# Designing a minibinder against the Francisella copper chaperone PCu(A)C

Target, PCu(A)C: MKKIILSITTILAIVSFGFSNTQNTKNQCNIESCELSITHAEVKETNSNNTAIKMHIKNSGDKTVDIIAAYSPIDRQTQLHHFVTIGNKRVMKQIKTIEIYPHNSVDLSYQELHVMLIGLKQKITKGQKIPVMLILEDGSTLSTTAIVD

Starting binder: SLSPGEVKKLSAQLDAKVDELSKQYEEVKASGDLKAIRALRSEVNGYLRFYPKSGDDFPAIPRKWVDLFVKLDRLAAKNQ

This is the structural model for those sequences.
Amino acid sequence: MKKIILSITTILAIVSFGFSNTQNTKNQCNIESCELSITHAEVKETNSNNTAIKMHIKNSGDKTVDIIAAYSPIDRQTQLHHFVTIGNKRVMKQIKTIEIYPHNSVDLSYQELHVMLIGLKQKITKGQKIPVMLILEDGSTLSTTAIVD
Amino acid sequence: SLSPGEVKKLSAQLDAKVDELSKQYEEVKASGDLKAIRALRSEVNGYLRFYPKSGDDFPAIPRKWVDLFVKLDRLAAKNQ
């Protein structure tokens, strides 16, 4: 009873914020995942414990969309990374978000901005289909299948 | 910025929080209450958004946070 009552109380507070958003209902879709499209999703084949995903992401909407996390079931830690140049070296650093400005596109590539799969749970082979989920700032999700190549 | 002691304390508090919310996941899974499921997912999303930035001073968000969000997202879809 106490645990259920506490959970219900927390839920009611959060639902109040959700009600304010229903006034913006449109015919098709009004969440961030509807504004993004993914093409050319590919996982780099590797014999190591880590690999990367490349993909093309287009924002067809009028607002910036922030990717705040990524997930795949085949790894132990999915991270957003980019390369920065320090002196004459390119250094890979984790970043918290990937921003995609209105009516613009981002290319995730093996040498620039990408999704990193750290700690592969299984060996991957060319042609294998890898599920990938992007988690957006508004809590919506966008899923795709990346092909190992 | 946070001292090493403050990082350790906050990190431990956040680890305890995800464990607490993981227990709440089992409750909403058992009930199947879609409003409860969505509310808990929204709360976890808030922690994903505002988790202290990874960098020199604070470790990356633990996988348990993302796993919990994904489980709630799937549970919400299942109970629609």

All structures and changes in binding described here are computed predictions, and none was confirmed by measurement.

## Helix 2, the loop and helix 3

Does replacing the binder's Tyr51 with Trp and Ala60 with Ser raise binding? It is predicted to, and this design becomes the parent, the best so far, on which later replacements are made. In helix 2, Trp51 loses the backbone hydrogen bond that Tyr made to target Lys96. In the loop, Ala60 only grazed the target, whereas the hydroxyl-bearing Ser hydrogen-bonds to target Gln94. That bond may explain the gain, but the replacements are not tested separately.

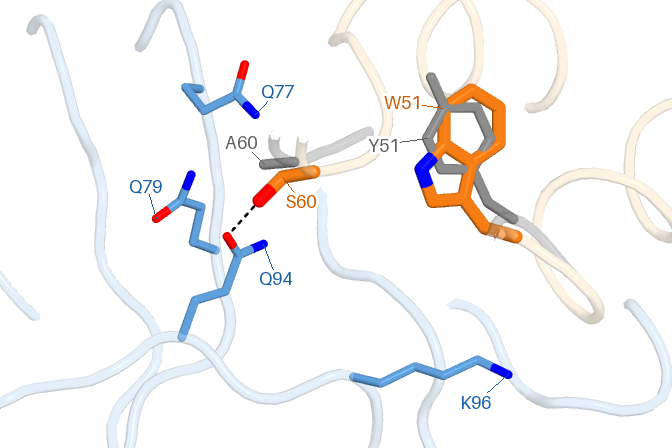
Ala60 to Ser and Tyr51 to Trp near target Gln77, Gln79, Gln94 and Lys96, with old side chains gray, new ones orange and target residues blue. Dashes in these pictures mark polar contacts in a single prediction; the text counts only contacts that most of the models share.

Is the design with Lys53 to Asn and Arg63 to Lys a stronger binder? No, it is predicted to be far weaker, and the parent stays. Asn53 still lies against target Lys96. In helix 3, Lys63 keeps most of Arg's contacts, including the salt bridge to target Asp75, but trades a hydrogen bond to target Thr78 for a backbone bond to Gln77. The binder also shifts position. These modest contact changes do not explain so large a loss.

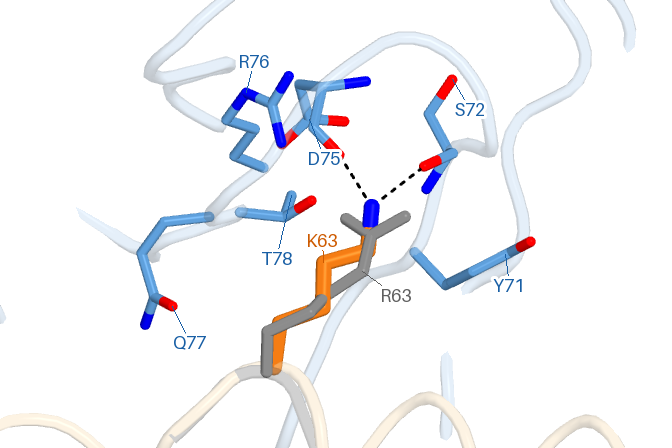
Arg63 to Lys beside target Tyr71, Asp75, Arg76 and Thr78, with the old binder laid onto the new pose.

Do Leu48 to Phe and Arg49 to Lys make the binder hold the target better? Yes, predicted binding goes up, and both are carried forward. Leu48 in helix 2 rested on target Ile135, and the larger Phe reaches Ile68 as well. Lys49 gives up Arg's salt bridge to target Glu137 and backbone bond to Lys96, although binder Ser54 now bonds to Lys96. Fuller coverage of the nonpolar isoleucines plausibly outweighs the losses.

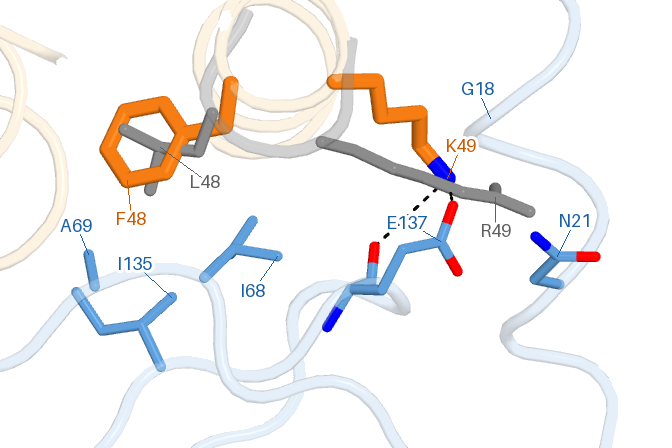
Arg49 to Lys and Leu48 to Phe near target Ile68, Ile135 and Glu137, with the old binder laid onto the new pose.

Do Leu10 to Ser and Asn45 to Gln weaken or strengthen the association? They weaken it greatly in the prediction, so neither is kept. Position 10, in helix 1, goes from marginal contact to none that lasts. The longer Gln45 hydrogen-bonds to the backbone of target Asp138 and meets Gly139, but the binder moves, and its Phe48 leaves target Ile135 while its Trp51 loses a backbone bond to Lys96. The new bond may come at the cost of a better overall fit.

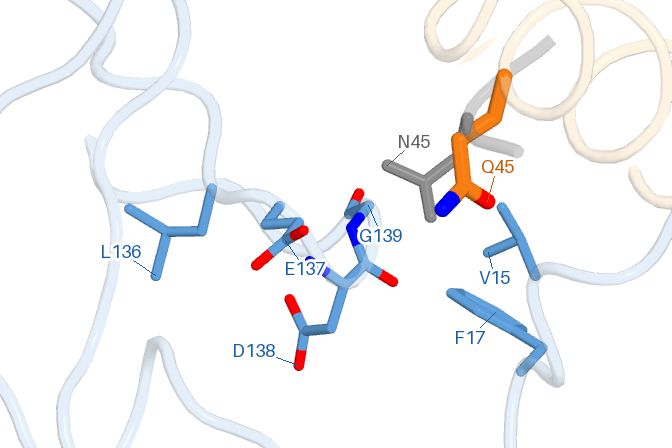
Asn45 to Gln beside target Leu136, Glu137, Asp138 and Gly139.

Does the design with Ser42 to Thr and Ile61 to Leu bind more tightly than the parent? No, it is modelled as binding much less tightly and is dropped. Thr42 in helix 2 loses Ser's contact with target Phe19. Leu61 gains a backbone bond to target Gln77, but its loop neighbours suffer: Phe58 loses its backbone bond to target Lys96, and Ser60 no longer nestles against target Gln94. A disturbed loop is one possible cause.

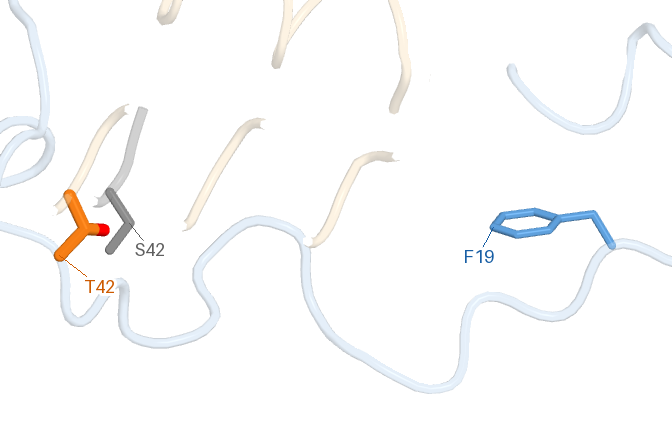
Ser42 to Thr near target Phe19.

Is the design with Pro52 to His and Arg74 to His a poorer binder than the parent? No, it is predicted to be better, and it becomes the new parent. His52 keeps Pro's contacts with target Ile68 and Thr97 and extends to Glu137, which also forms a salt bridge with binder Lys53. Position 74 in helix 3 remains peripheral, though nearby Val70 regains contact with target Met133. The benefit may come from these neighbouring adjustments as much as from either His.

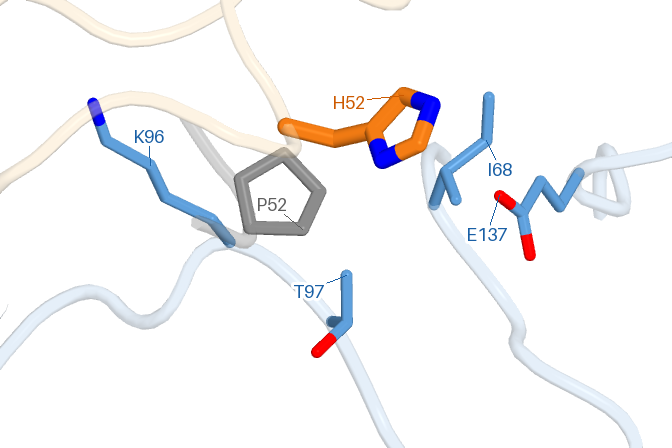
Pro52 to His among target Ile68, Lys96, Thr97 and Glu137.

## Helix 2 and the N-terminus

Do Trp51 to Tyr and His52 to Trp raise binding? They don't; predicted binding is flat, and the parent stands. Either residue at 51 makes the backbone bond to target Lys96. The bulky Trp52 adds contact with target Asp66 and Lys96, and binder Lys49 bridges to Glu137. However, the salt bridges from binder Lys53 to target Glu137 and binder Asp56 to target Lys93 disappear, as does Ser60's bond to target Gln94. Gains and losses seem to cancel.

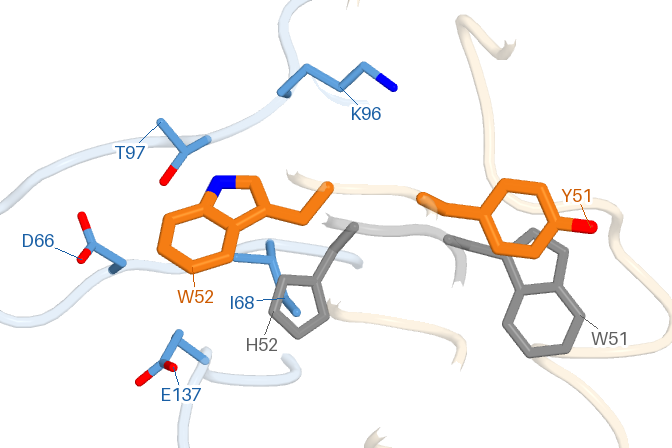
His52 to Trp and Trp51 to Tyr near target Asp66, Ile68, Lys96, Thr97 and Glu137.

Is the design with Leu2 to Ile and Tyr47 to Trp a stronger binder? No, it is expected to bind about as well, and it is not adopted. With the binder repositioned, Ile2 finds target Ile5, where Leu had no lasting contact. Trp47 lies against target Ile8, Ile11 and Leu12, whereas Tyr met Val15. These nonpolar pairings suit the greasy N-terminal stretch of the target, yet bring no apparent advantage.

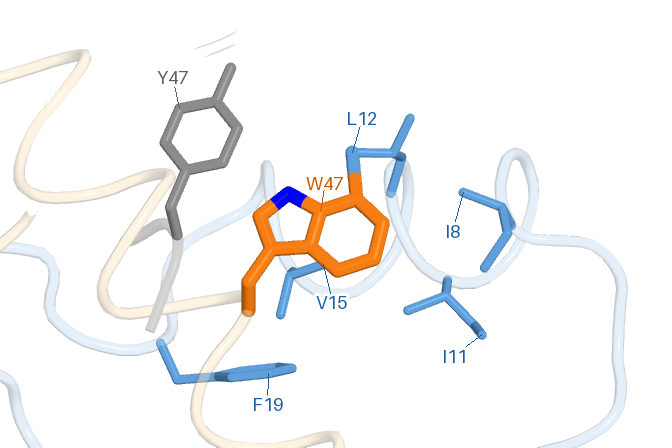
Tyr47 to Trp beside target Ile8, Ile11, Leu12 and Val15.

Do Asn45 to Leu and Lys49 to Arg make the binder hold the target better? No, computed binding stays about the same, so the parent is unchanged. Leu45 sits against target Gly139 as Asn did. Arg49 makes a salt bridge and a hydrogen bond to target Glu137, which Lys only brushed. Meanwhile binder His52 and Lys53 let go of Glu137, and Asp56 loses target Lys93. The glutamate appears simply to have changed partners.

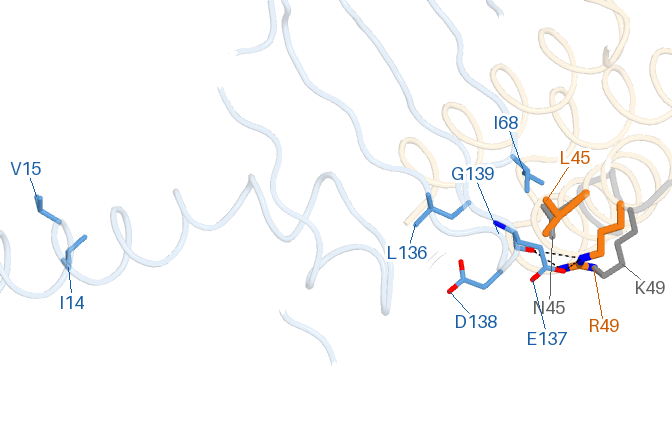
Asn45 to Leu and Lys49 to Arg near target Glu137, Asp138 and Gly139.

Do Leu10 to Pro and Phe48 to Leu weaken or strengthen the association? They are predicted to weaken it, and both are discarded. The smaller Leu48 scarcely reaches target Ile68 and Ile135, and the binder shifts, breaking Ser54's bond to target Lys96 and Asp56's bridge to Lys93. Position 10 has no steady target contact either way, but proline can disrupt a helix, so either replacement could be responsible.

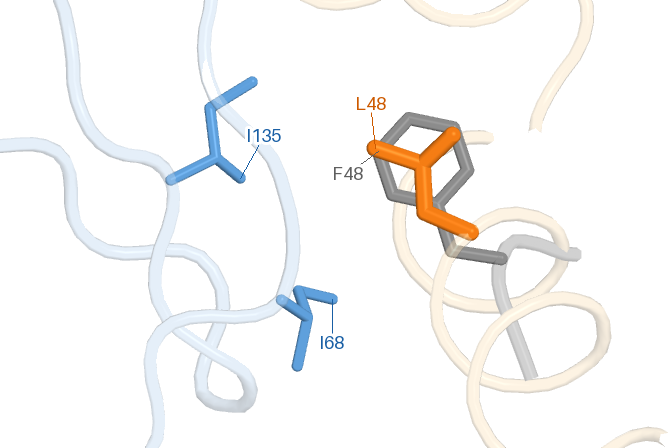
Phe48 to Leu beside target Ile68 and Ile135, with the old binder laid onto the new pose.

## Helix 3 and its neighbours

Does the design with Leu10 to Met and Asp73 to Pro bind more tightly than the parent? No, less tightly according to the prediction, and it is set aside. Met10 makes no lasting target contact, and Pro73 loses only Asp's glancing contact with target Met133 and Thr141. Farther away, binder Lys53 and Asp56 lose their salt bridges. Proline lacks the backbone NH used in helical hydrogen bonding, so strain in helix 3 is a possible cause.

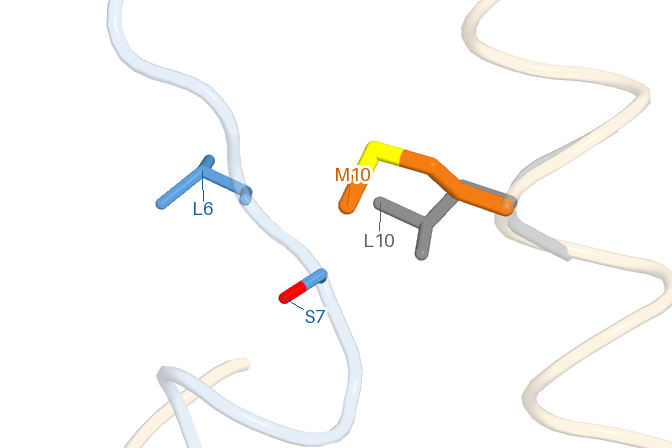
Leu10 to Met near target Leu6 and Ser7, with the old binder laid onto the new pose.

Is the design with His52 to Ala and Arg63 to Gln a poorer binder than the parent? No, it is predicted to be equivalent, and the parent is retained. Ala52 touches only target Ile68. Gln63 gives up target Tyr71 and the Asp75 salt bridge but, in a shifted pose, lies against Arg76 and Gln77 and bonds to the Thr78 backbone. Being neutral, it also avoids Arg's repulsion from target Lys121, which may help compensate. Neither His52 nor Arg63 appears indispensable.

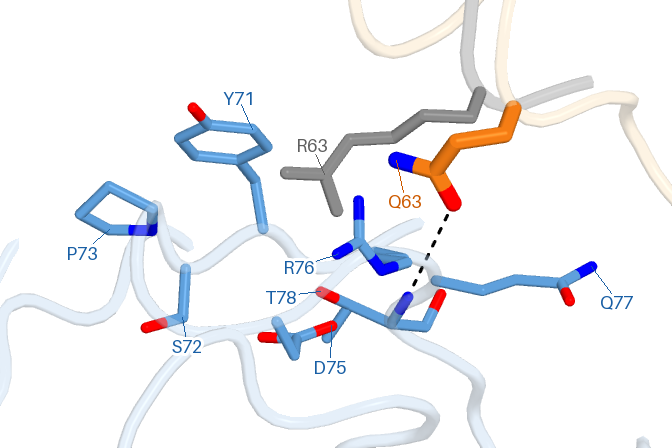
Arg63 to Gln near target Tyr71, Asp75, Arg76, Gln77 and Thr78.

Do Arg38 to Tyr and Asp56 to Asn raise binding? They don't; they lower it in the prediction and are not kept. Tyr38 in helix 2 loses Arg's contact with target Asn27. In the loop, Asn56 has Asp's shape without its charge, and the salt bridge to target Lys93 goes. The binder moves, and its Lys53 and Ser60 also lose their bonds to target Glu137 and Gln94. Together these polar losses may account for the decline.

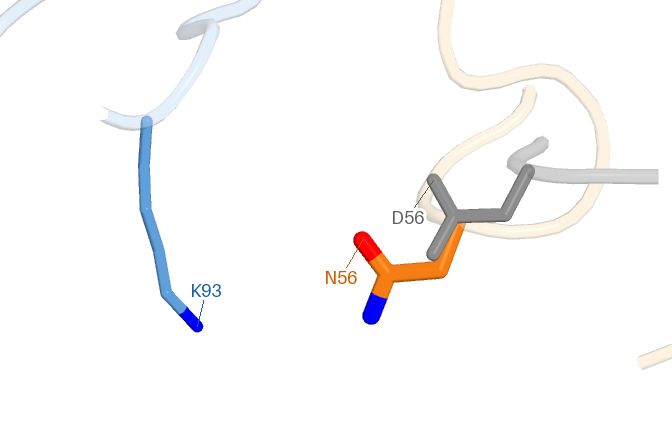
Asp56 to Asn near target Lys93.

Is the design with Phe50 to Met and Arg63 to Leu a stronger binder? No, it is modelled as weaker, and the parent stays. Position 50 has no steady target contact before or after. Leu63 touches only target Gln77, and its side chain cannot hydrogen-bond to this polar patch. As the binder resettles, its Val66 also leaves target Tyr71. The contrast with Gln suggests that the site prefers polarity, although the accompanying replacements differ.

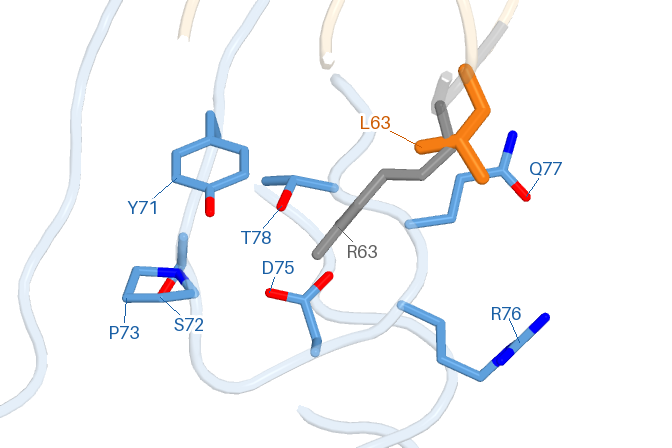
Arg63 to Leu near target Tyr71, Asp75, Arg76, Gln77 and Thr78.

## The loop and helix 2

Do Ser42 to Asp and Asp56 to Phe make the binder hold the target better? No, predicted binding is worse, so neither is carried forward. Ser42 has no steady contact in this parent, and Asp only skims target Phe19 and Thr22. Phe56 exchanges the salt bridge to target Lys93 for a backbone bond to Lys96, while binder Ser54 and Phe58 lose their own bonds to Lys96. A bulky nonpolar residue may fit this loop poorly.

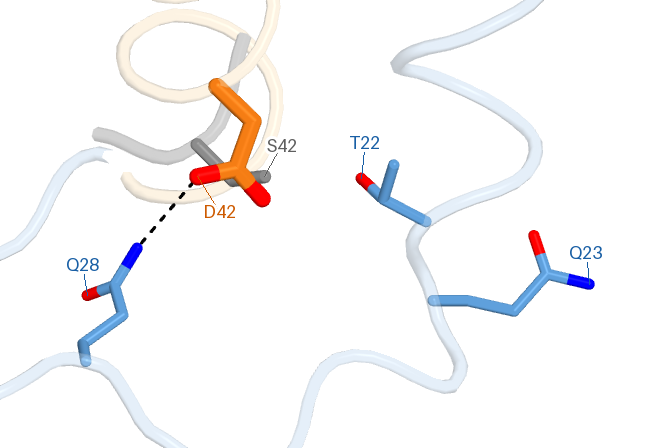
Ser42 to Asp near target Thr22, Gln23 and Gln28.

Do Phe48 to Leu and Phe58 to Leu weaken or strengthen the association? They weaken it in the prediction, and the parent remains. Leu48 again falls short of target Ile68 and Ile135, Leu58 loses the backbone bond to target Lys96, and the binder shifts. This repeated decline with Leu48 supports a role for the aromatic ring, without isolating it.

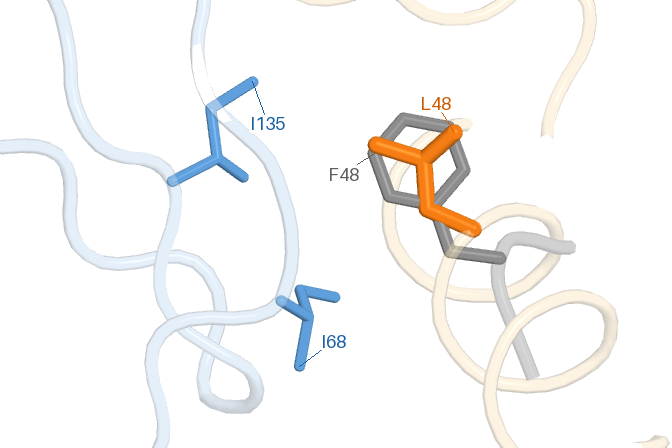
Phe48 to Leu near target Ile68 and Ile135, with the old binder laid onto the new pose.

## What the target wants from a binder

The best design carries Phe48, Lys49, Trp51, His52, Ser60 and His74. It is predicted to bind far better than the starting binder, and its interface is modelled with confidence.

Final binder: SLSPGEVKKLSAQLDAKVDELSKQYEEVKASGDLKAIRALRSEVNGYFKFWHKSGDDFPSIPRKWVDLFVKLDHLAAKNQ

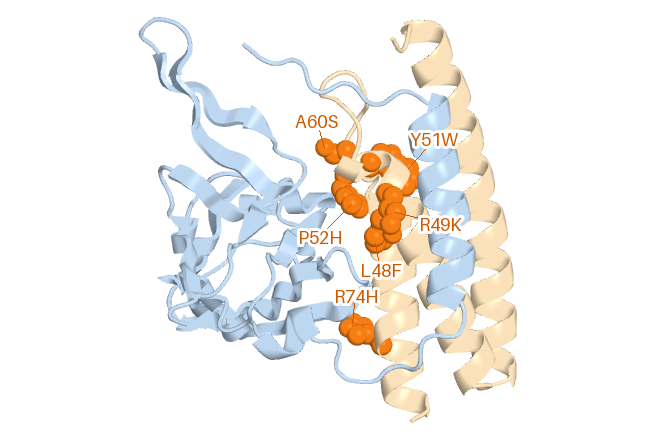
The whole final complex, with the target pale blue, the binder pale orange and side chains that differ from the start as orange spheres.

The predictions favor nonpolar side chains over the target's strands. Phe at binder position 48 covers target Ile68 and Ile135 better than Leu. Binder Val66, Phe69 and Val70, which were never varied, cover target Tyr71, Met133, Ile135 and Thr141.

They also favor a loop that hydrogen-bonds to target Lys96 through Ser54 and the backbone, with a small hydroxyl at 60 for target Gln94. An acid at 56 complements target Lys93, though some designs lose that bridge without a net cost. Target Glu137 accepts a basic partner from either 49 or 53. Binder position 63 appears to suit Arg or Gln, and 52 tolerates a range of sizes.

The predictions argue for caution with Leu at 48, Lys or Leu at 63, uncharged residues at 56, changes to Leu10 or Ser42, and new prolines in helices. Each was tried only alongside another replacement, so these warnings are inferences. An added contact offers little predicted benefit when it displaces those already in place.